# A minibinder against a CZB domain-containing protein

The target is a CZB domain-containing protein from Alcaligenes xylosoxydans xylosoxydans.

Target sequence: MEVRSTARIPFSLIFSRPAPFRLPATQVHDAKQVVPGLDSLLFPSGANQSLPPQLKEPSMNLDESIQKHAEWKLKFRSAISRKEQMDAETIGKDNCCQLGVWLYGEGKLKYSAKPEFGAIVQKHKAFHTEAGKIARLINSNQYEQAEKEMGTGTPYSQASSAVGAAIIAFKRHL

Starting binder sequence: MSREERRARRLRRRLGRLYRRIKRGELSYVQAVEKVAERFGVSDSDARAYFVGYDEWADEEARRAQ

Co-folded model of the target and the binder:
């Protein structure tokens, strides 16, 4: 197992002047945040990575799930630019991704009584509904409309932010 | 300028160049993530986060320019 020696580069340094003064701009309105030492949706707090990981039997890596769902916008943009077809049916299902499998399996068994868990299920389903719509636009060669429907303030953008926020709220109440 | 700030600036420039290649269809998102992770010695997870952050920043800048 290789050991990496390079530390993370803080978002504030990457996107500072003349760079943007806010990090993931769309989530600022929907999520509580703290300036310097910030616990962003894309930068999970508290993890001390001093040891190389070995075999893990644990449940879901929820921080990675936030990132993977946020990455869909870039995956769609890549598909648009390369004029690639997407599996819209699978993308539109909330039970085919790693998070979805966990939500309807182990997660449900452990956490179904927690309201914050139910919120993840609801927001995640809504996200996949919207993602499926984007994939169908791409498959119909409606590339301009697909870009428009992923923009700020769209149902897709709101659903994407809501998944991240729901996961963060769930983690806070564990 | 500190070493950390110089590294962050290099990363931002690299992100921008790779991001534009994605938009032009010259490179896939997955390929771009791999290039950042390799070049800067960061995890795939961190590289993905950097691109997601850049994408949101670019959208916000485009929105503000309207």
């Amino acid at each position: 197992m290789e050991v990496r020696s390079t530390a993370r580069i803080p978002f504030s340094l990457i996107f500072s002047r003349p760079a943007p003064f806010r990090l993931p701009a769309t989530q600022v309105h929907d999520a509580k945040q703290v300036v310097p030492g910030l616990d962003s949706l894309l930068f999970p707090s508290g993890a001390n990575q001093s040891l190389p990981p070995q075999l893990k039997e644990p449940s879901m890596n929820l921080d990675e799930s936030i990132q993977k769902h946020a990455e869909w916008k870039l995956k769609f943009r890549s598909a648009i630019s390369r004029k690639e077809q997407m599996d819209a049916e699978t993308i539109g299902k909330d039970n085919c991704c790693q998070l979805g499998v966990w939500l309807y399996g182990e997660g449900k068994l452990k956490y179904s009584a927690k309201p914050e868990f139910g919120a993840i299920v609801q927001k995640h389903k809504a996200f996949h509904t919207e993602a499926g719509k984007i994939a169908r636009l791409i498959n119909s060669n409606q590339y301009e409309q697909a870009e428009k429907e992923m923009g700020t303030g769209t149902p897709y953008s709101q659903a994407s932010s809501a998944v991240g926020a729901a996961i963060i709220a769930f983690k806070r109440h564990l | 300028m500190s070493r950390e700030e110089r590294r962050a600036r290099r990363l931002r420039r690299r992100l921008g160049r790779l991001y534009r290649r994605i938009k032009r269809g010259e490179l896939s998102y997955v390929q771009a993530v791999e290039k950042v992770a390799e070049r800067f010695g960061v995890s795939d997870s961190d590289a993905r986060a950097y691109f997601v952050g850049y994408d949101e920043w670019a959208d916000e800048e485009a929105r503000r320019a309207q």

All structures and outcomes here are computed predictions rather than measurements, and real binding may differ.

## Contacts along the three helices

The first variant changes binder glutamate 56 to asparagine and is predicted to bind about as well as the starting design. Glu56, in helix 3, forms a salt bridge with target Lys73, whereas Asn56 only grazes that lysine. This charge pair therefore seems dispensable. The starting sequence remains the working design.

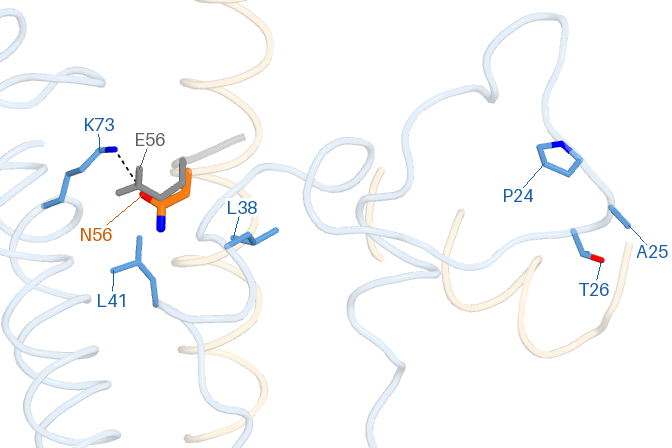
Glutamate 56 to asparagine, with the old side chain in gray, the new one in orange and target residues, including Lys73, in blue. Throughout, dashed lines are the polar contacts of just the one model drawn; the description keeps to bonds found in a majority of the models.

Changing glutamate 4 to glycine together with tyrosine 54 to lysine makes predicted binding far worse. In the working design, Glu4 of helix 1 lies against target Leu13, and Tyr54 of helix 3 against target Phe15. The variant cannot be placed reliably on the target. Glycine may loosen its helix, and lysine is a poor substitute for a ring beside phenylalanine, but either change could be responsible.

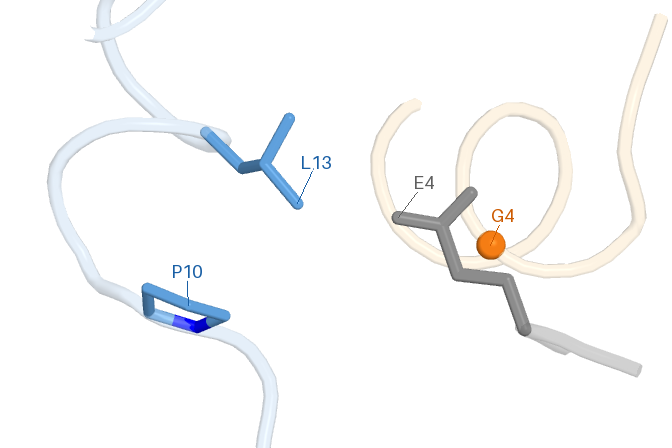
Glutamate 4 to glycine, beside target Pro10 and Leu13.

With tyrosine 29 changed to phenylalanine and arginine 64 to tryptophan, the binder is predicted to bind far worse. Tyr29 in helix 2 rests against target Glu71 and Leu74 and hydrogen-bonds to the glutamate, while binder Arg64 has no consistent partner. No dependable complex emerges for the variant. Losing the tyrosine hydroxyl is a plausible cost, though it cannot be separated from the effect of the bulky tryptophan.

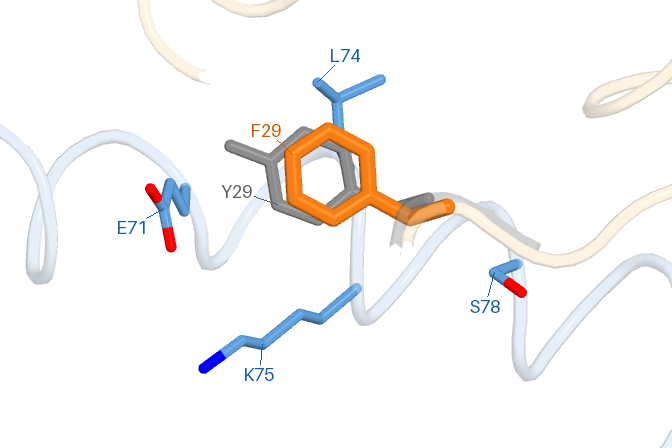
Tyrosine 29 to phenylalanine, with target Glu71, Leu74, Lys75 and Ser78.

## The end of helix 1

Lysine 23 to arginine gives a variant that is predicted to bind better. Lys23 hydrogen-bonds through its backbone to target Ser81. Arg23 keeps that bond, lies along target Arg77 and forms a salt bridge with target Glu147. These gains appear to outweigh both the like charge of Arg77 and the loss of hydrogen bonds from binder Arg7 to the target Ala7 backbone and from binder Tyr19 to Arg77. Arg23 enters the working design.

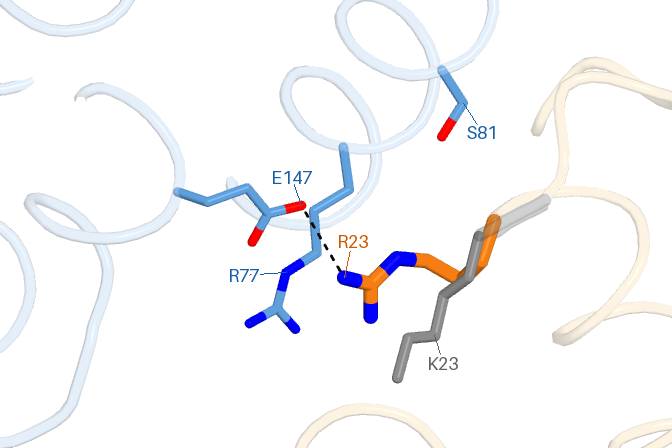
Lysine 23 to arginine, among target Arg77, Ser81 and Glu147.

The next variant changes arginine 23 to glutamate and glutamate 38 to glutamine, and its predicted binding is worse. Glu23 pairs with target Arg77 but gives up Glu147 and Ser81, while binder position 38 has no regular contact in either form. Binder Glu56 gains contact with target Pro20, but binder Asp59 loses its bridge to Arg77 and binder Arg63 leaves target Thr152. The new acid may simply compete with Asp59 for the same partner.

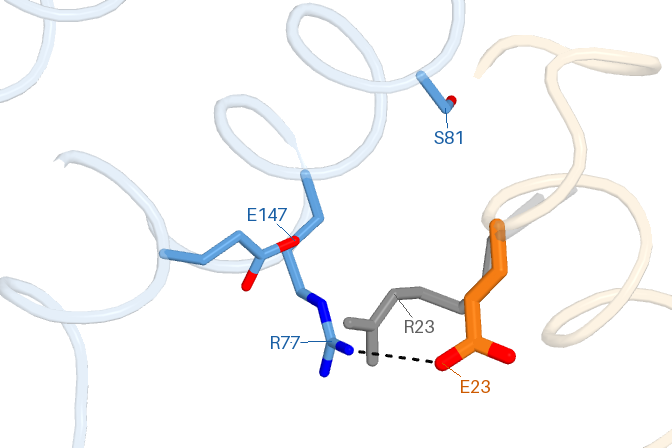
Arginine 23 to glutamate, with target Arg77, Ser81 and Glu147.

## Helix 3 and the start of helix 2

When valine 52 changes to asparagine, the design is predicted to bind far worse. Val52 sits against target Ala70 and Glu71. Asn52 keeps those neighbours and adds hydrogen bonds to target Gln67, but binder Ile22 loses target Ser78 and Ser81, and binder Ser28 loses target Arg82. A compact nonpolar side chain seems to seat the whole binder better than one that adds local hydrogen bonds.

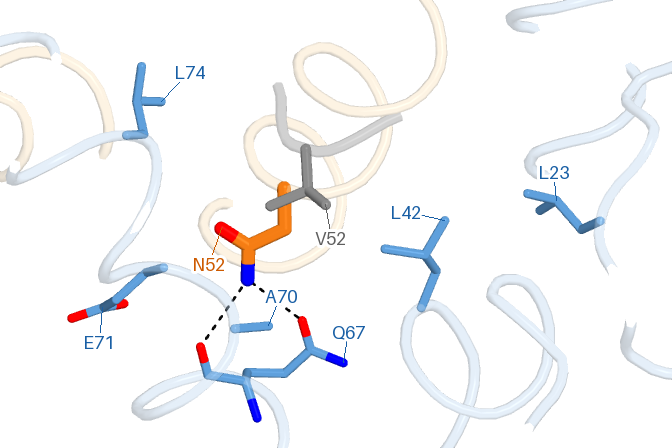
Valine 52 to asparagine, near target Gln67, Ala70, Glu71 and Leu74.

Pairing glutamate 38 to arginine with tyrosine 50 to proline leaves predicted binding far worse. Binder Glu38 has no lasting contact, but Tyr50 nestles among target Arg8, Ile9, Phe11 and Ile14 and hydrogen-bonds to the Ile9 backbone. The variant's placement is uncertain. Proline removes the aromatic ring and tends to break helices, making it the likelier cause, although it is not tested alone.

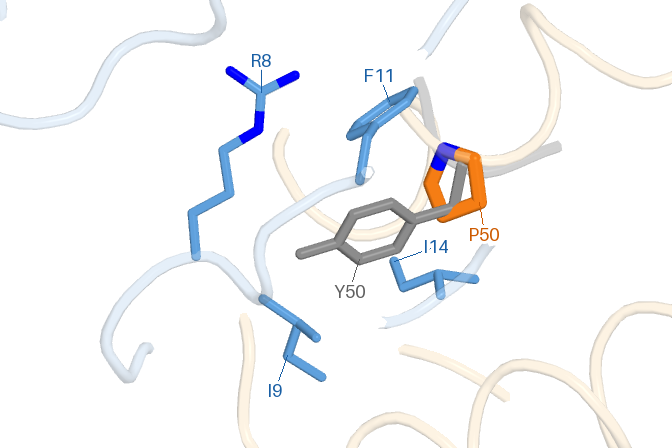
Tyrosine 50 to proline, with the variant laid onto the earlier pose beside target Arg8, Ile9, Phe11 and Ile14.

A variant changing serine 28 to tyrosine and arginine 64 to glutamine is predicted to bind far worse. In the loop before helix 2, Tyr28 keeps serine's contact with target Arg82 and adds a hydrogen bond. Gln64 replaces a like-charge contact with target Arg17 by a hydrogen bond. Both look helpful locally, so apart from a lost bond between the binder Tyr29 backbone and target Ser78, the contacts explain little.

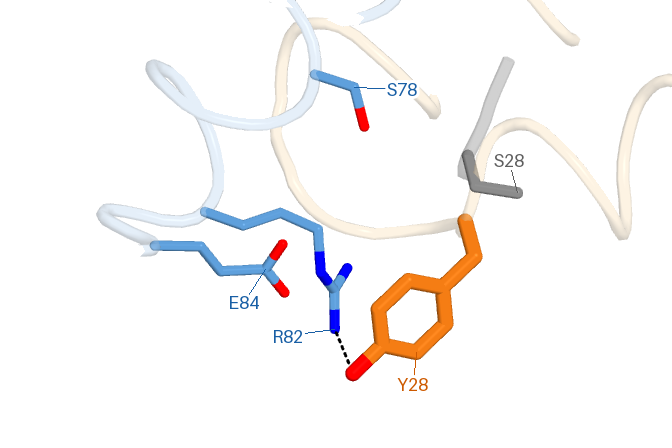
Serine 28 to tyrosine, with target Ser78, Arg82 and Glu84.

For tyrosine 29 to leucine combined with aspartate 55 to alanine, the prediction is far worse binding. Leu29 retains target Leu74 but loses Glu71, Lys75 and Ser78. Ala55 cannot make aspartate's salt bridges to target Lys73 and Arg77. Binder Tyr19 regains its bond to Arg77, but backbone bonds to target Ser81 and Arg82 disappear. Both changes strip polar groups from a charged part of the interface, and both may contribute.

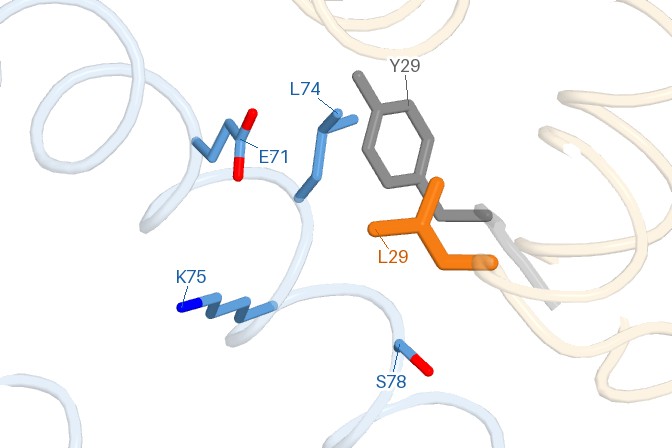
Tyrosine 29 to leucine, facing target Glu71, Leu74, Lys75 and Ser78.

## The rim near the target's N-terminal segment

Changing serine 43 to arginine worsens predicted binding. Ser43, in the loop before helix 3, just brushes target Ser5. Arginine finds no stable partner there, and binder Arg64 loses contact with target Arg17. The added length and charge apparently buy nothing, though the reason for the decline is unclear.

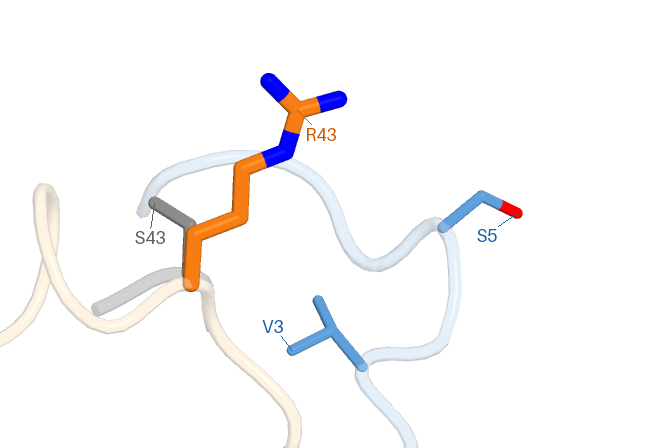
Serine 43 to arginine, near target Val3 and Ser5.

With leucine 15 changed to tyrosine, the binder is expected to bind worse. Leu15 in helix 1 is in marginal contact with target Ile14, while Tyr15 holds no steady contact, and binder Asp46 stops packing against target Arg8. The larger ring might disturb the binder's own packing, but the interface contacts do not establish this.

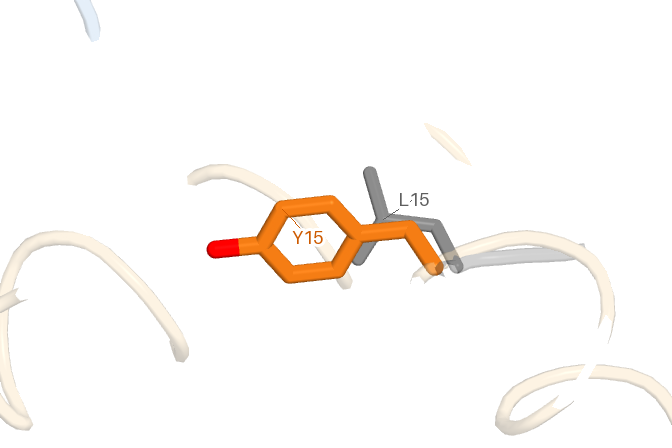
Leucine 15 to tyrosine, with the old binder laid onto the new pose and no target residue close enough to draw.

## Along the target helix from Ala70 to Arg82

Valine 52 to methionine and aspartate 55 to glutamate together give far worse predicted binding. Binder Val52 fits against target Ala70 and Glu71, and binder Asp55 lies on target Leu74 while bridging Lys73 and Arg77. The variant has no trustworthy bound arrangement. Each change keeps the chemical class but lengthens the side chain, which suggests limited room at one or both sites.

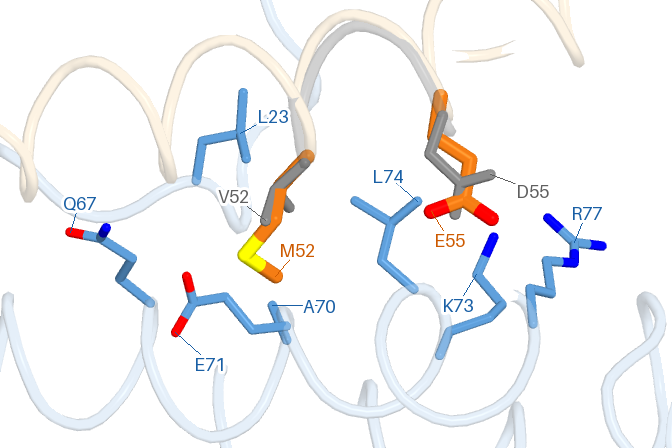
Valine 52 to methionine and aspartate 55 to glutamate, laid onto the earlier pose by target Ala70, Glu71, Lys73, Leu74 and Arg77.

The single change of glutamate 26 to asparagine yields a design predicted to bind far worse. Glu26, in the loop after helix 1, only skims target Arg82, and Asn26 has no persistent contact. The binder shifts, and its Arg63 and Arg64 leave target Thr152 and Arg17, respectively. Glutamate may supply longer-range attraction or help shape the loop, since its direct contact hardly explains so large an effect.

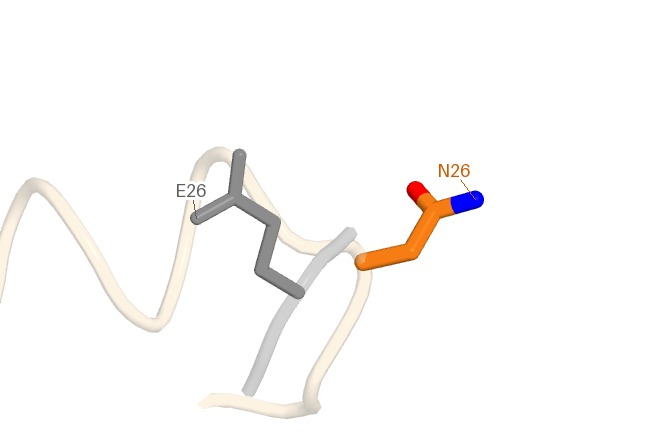
Glutamate 26 to asparagine, with the old binder laid onto the new pose and no target residue within drawing distance.

Changing aspartate 59 to tyrosine makes the modelled binding far worse. Asp59 in helix 3 forms salt bridges with target Lys73 and Arg77, and with tyrosine in its place no reliable complex is found. This basic patch appears to favor a small acid over a large neutral ring.

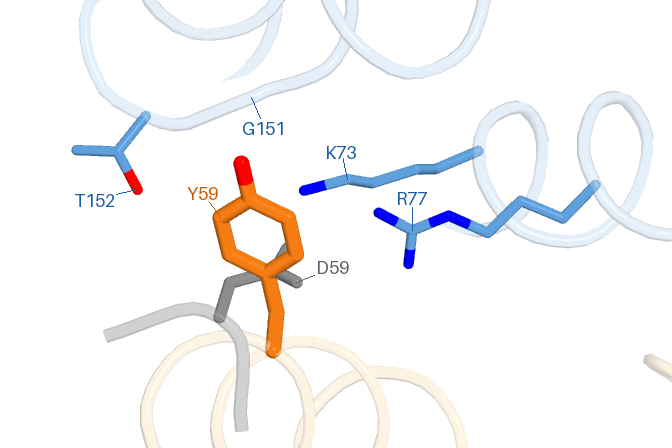
Aspartate 59 to tyrosine, with target Lys73, Arg77, Gly151 and Thr152.

Next, serine 28 to aspartate accompanies aspartate 55 to glutamate, and the variant is predicted to bind far worse. Ser28 normally meets target Arg82, and Asp55 bridges target Lys73 and Arg77. The new acids suit those partners in charge, yet the variant cannot be positioned with confidence. Glu55 is now common to two poor variants, which casts suspicion on its extra length without isolating it.

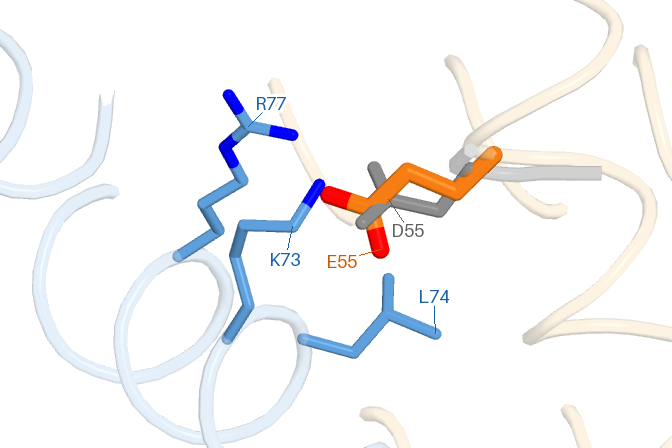
Aspartate 55 to glutamate, with the variant laid onto the earlier pose by target Lys73, Leu74 and Arg77.

After arginine 23 changes to tyrosine, predicted binding is far worse. Tyr23 preserves the packing against target Arg77 and the backbone bond to Ser81, but not the salt bridge to Glu147. Binder Ala49 gains contact with target Phe11, while the end of helix 3 loses target Thr152 and Arg17. Of the residues tried at position 23, only arginine bridges to Glu147, which probably accounts for its advantage.

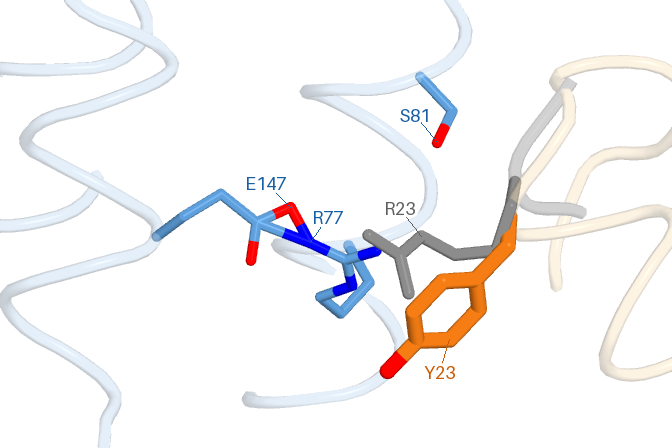
Arginine 23 to tyrosine, beside target Arg77, Ser81 and Glu147.

## Around target Phe11, Ile14, Phe15 and Leu74

With glycine 53 changed to alanine and glutamate 56 to asparagine, the design is predicted to bind better. Gly53 scarcely reaches target Phe11 and Phe15, whereas alanine's methyl group meets both. Binder position 56 trades its current salt bridge with target Arg22 for a hydrogen bond to Lys73. Binder Arg23 loses its bond to target Ser81, and binder Arg64 leaves target Arg17.

Because Asn56 alone makes little difference in the starting design, Ala53 is the likelier source of the gain, perhaps by filling a gap and steadying helix 3. Both changes join the working design.

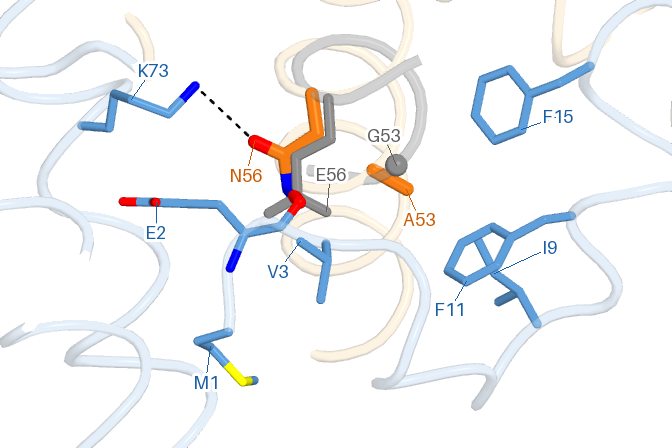
Glycine 53 to alanine and glutamate 56 to asparagine, near target Phe11, Phe15 and Lys73.

Combining leucine 15 to tyrosine with leucine 27 to arginine produces far worse predicted binding. Leu15 lightly contacts target Ile14, and the loop residue Leu27 grazes target Ser78 and Arg82. Neither replacement keeps a steady contact, the binder shifts, and its Tyr50 no longer packs against target Ile9. Tyr15 is already unfavorable alone, and Arg27 may add to the cost by unsettling the loop.

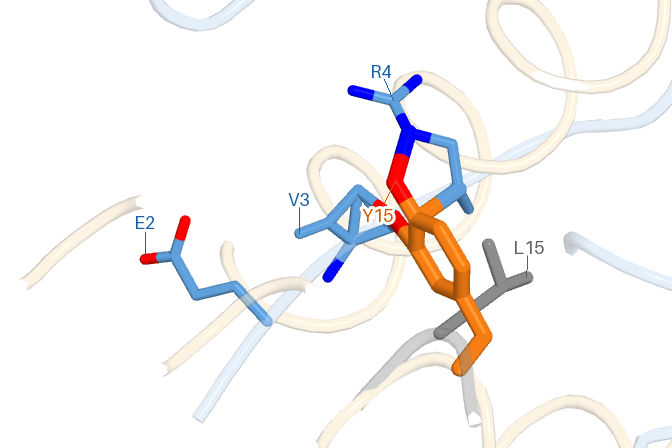
Leucine 15 to tyrosine, with the old binder laid onto the new pose near target Glu2, Val3 and Arg4.

A variant changing valine 30 to glutamate and phenylalanine 51 to methionine is predicted to bind better. In helix 2, Val30 has no regular partner, while Glu30 just reaches target Lys75. In helix 3, Met51 settles against target Leu74, which Phe51 only brushes. A flexible nonpolar chain and a complementary charge could each help, and their shares are unresolved. Both changes are kept.

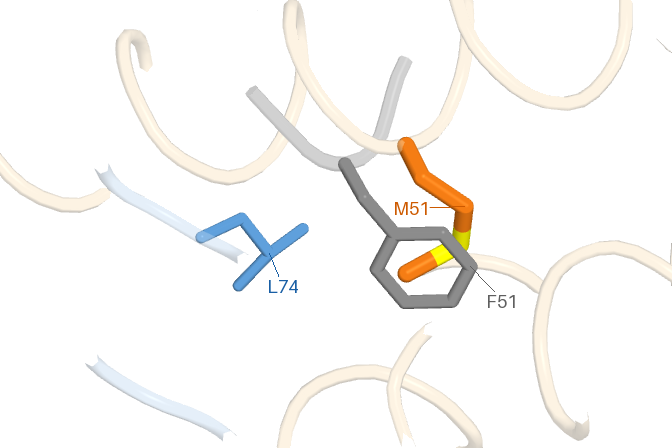
Phenylalanine 51 to methionine, beside target Leu74.

## The whole interface

The best design carries Arg23, Glu30, Met51, Ala53 and Asn56. It is predicted to bind far better than the starting design, and its interface is modelled with confidence.

Final binder sequence: MSREERRARRLRRRLGRLYRRIRRGELSYEQAVEKVAERFGVSDSDARAYMVAYDNWADEEARRAQ

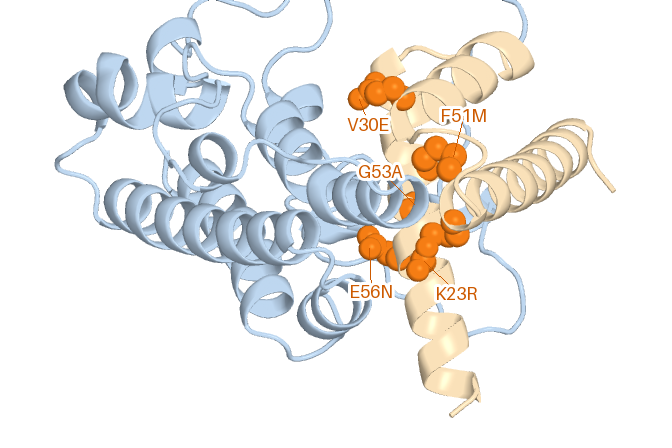
The final complex, with the target in pale blue, the binder in pale orange and side chains that differ from the start as orange spheres.

The predictions favor a binder that covers two target surfaces. The first is the hydrophobic patch of Ile9, Phe11, Leu13, Ile14 and Phe15. The binder meets it with nonpolar Ala8 and Leu11, aromatic rings at positions 50, 54 and 57, and a small methyl side chain at 53.

The second is the target helix around Leu74, where charges surround a nonpolar centre. Binder Tyr19, Ile22, Tyr29 and Met51 cover that leucine, with a compact valine at 52 alongside. Around them, the favored design has short acids at 55 and 59 for target Lys73 and Arg77, the Tyr29 hydroxyl and Arg48 for target Glu71, and arginine at 23 for target Glu147.

Single changes argue against asparagine at binder positions 26 and 52, tyrosine at 15, 23 and 59, and arginine at 43. Paired changes caution, less conclusively, against proline at 50, longer side chains at 52 and 55, and replacing Ser28 or Tyr29. Overall, the predictions favor modest refinements of fit that preserve the central salt bridges. Extra hydrogen bonds do not guarantee a gain, and a residue with little target contact is not necessarily free to change.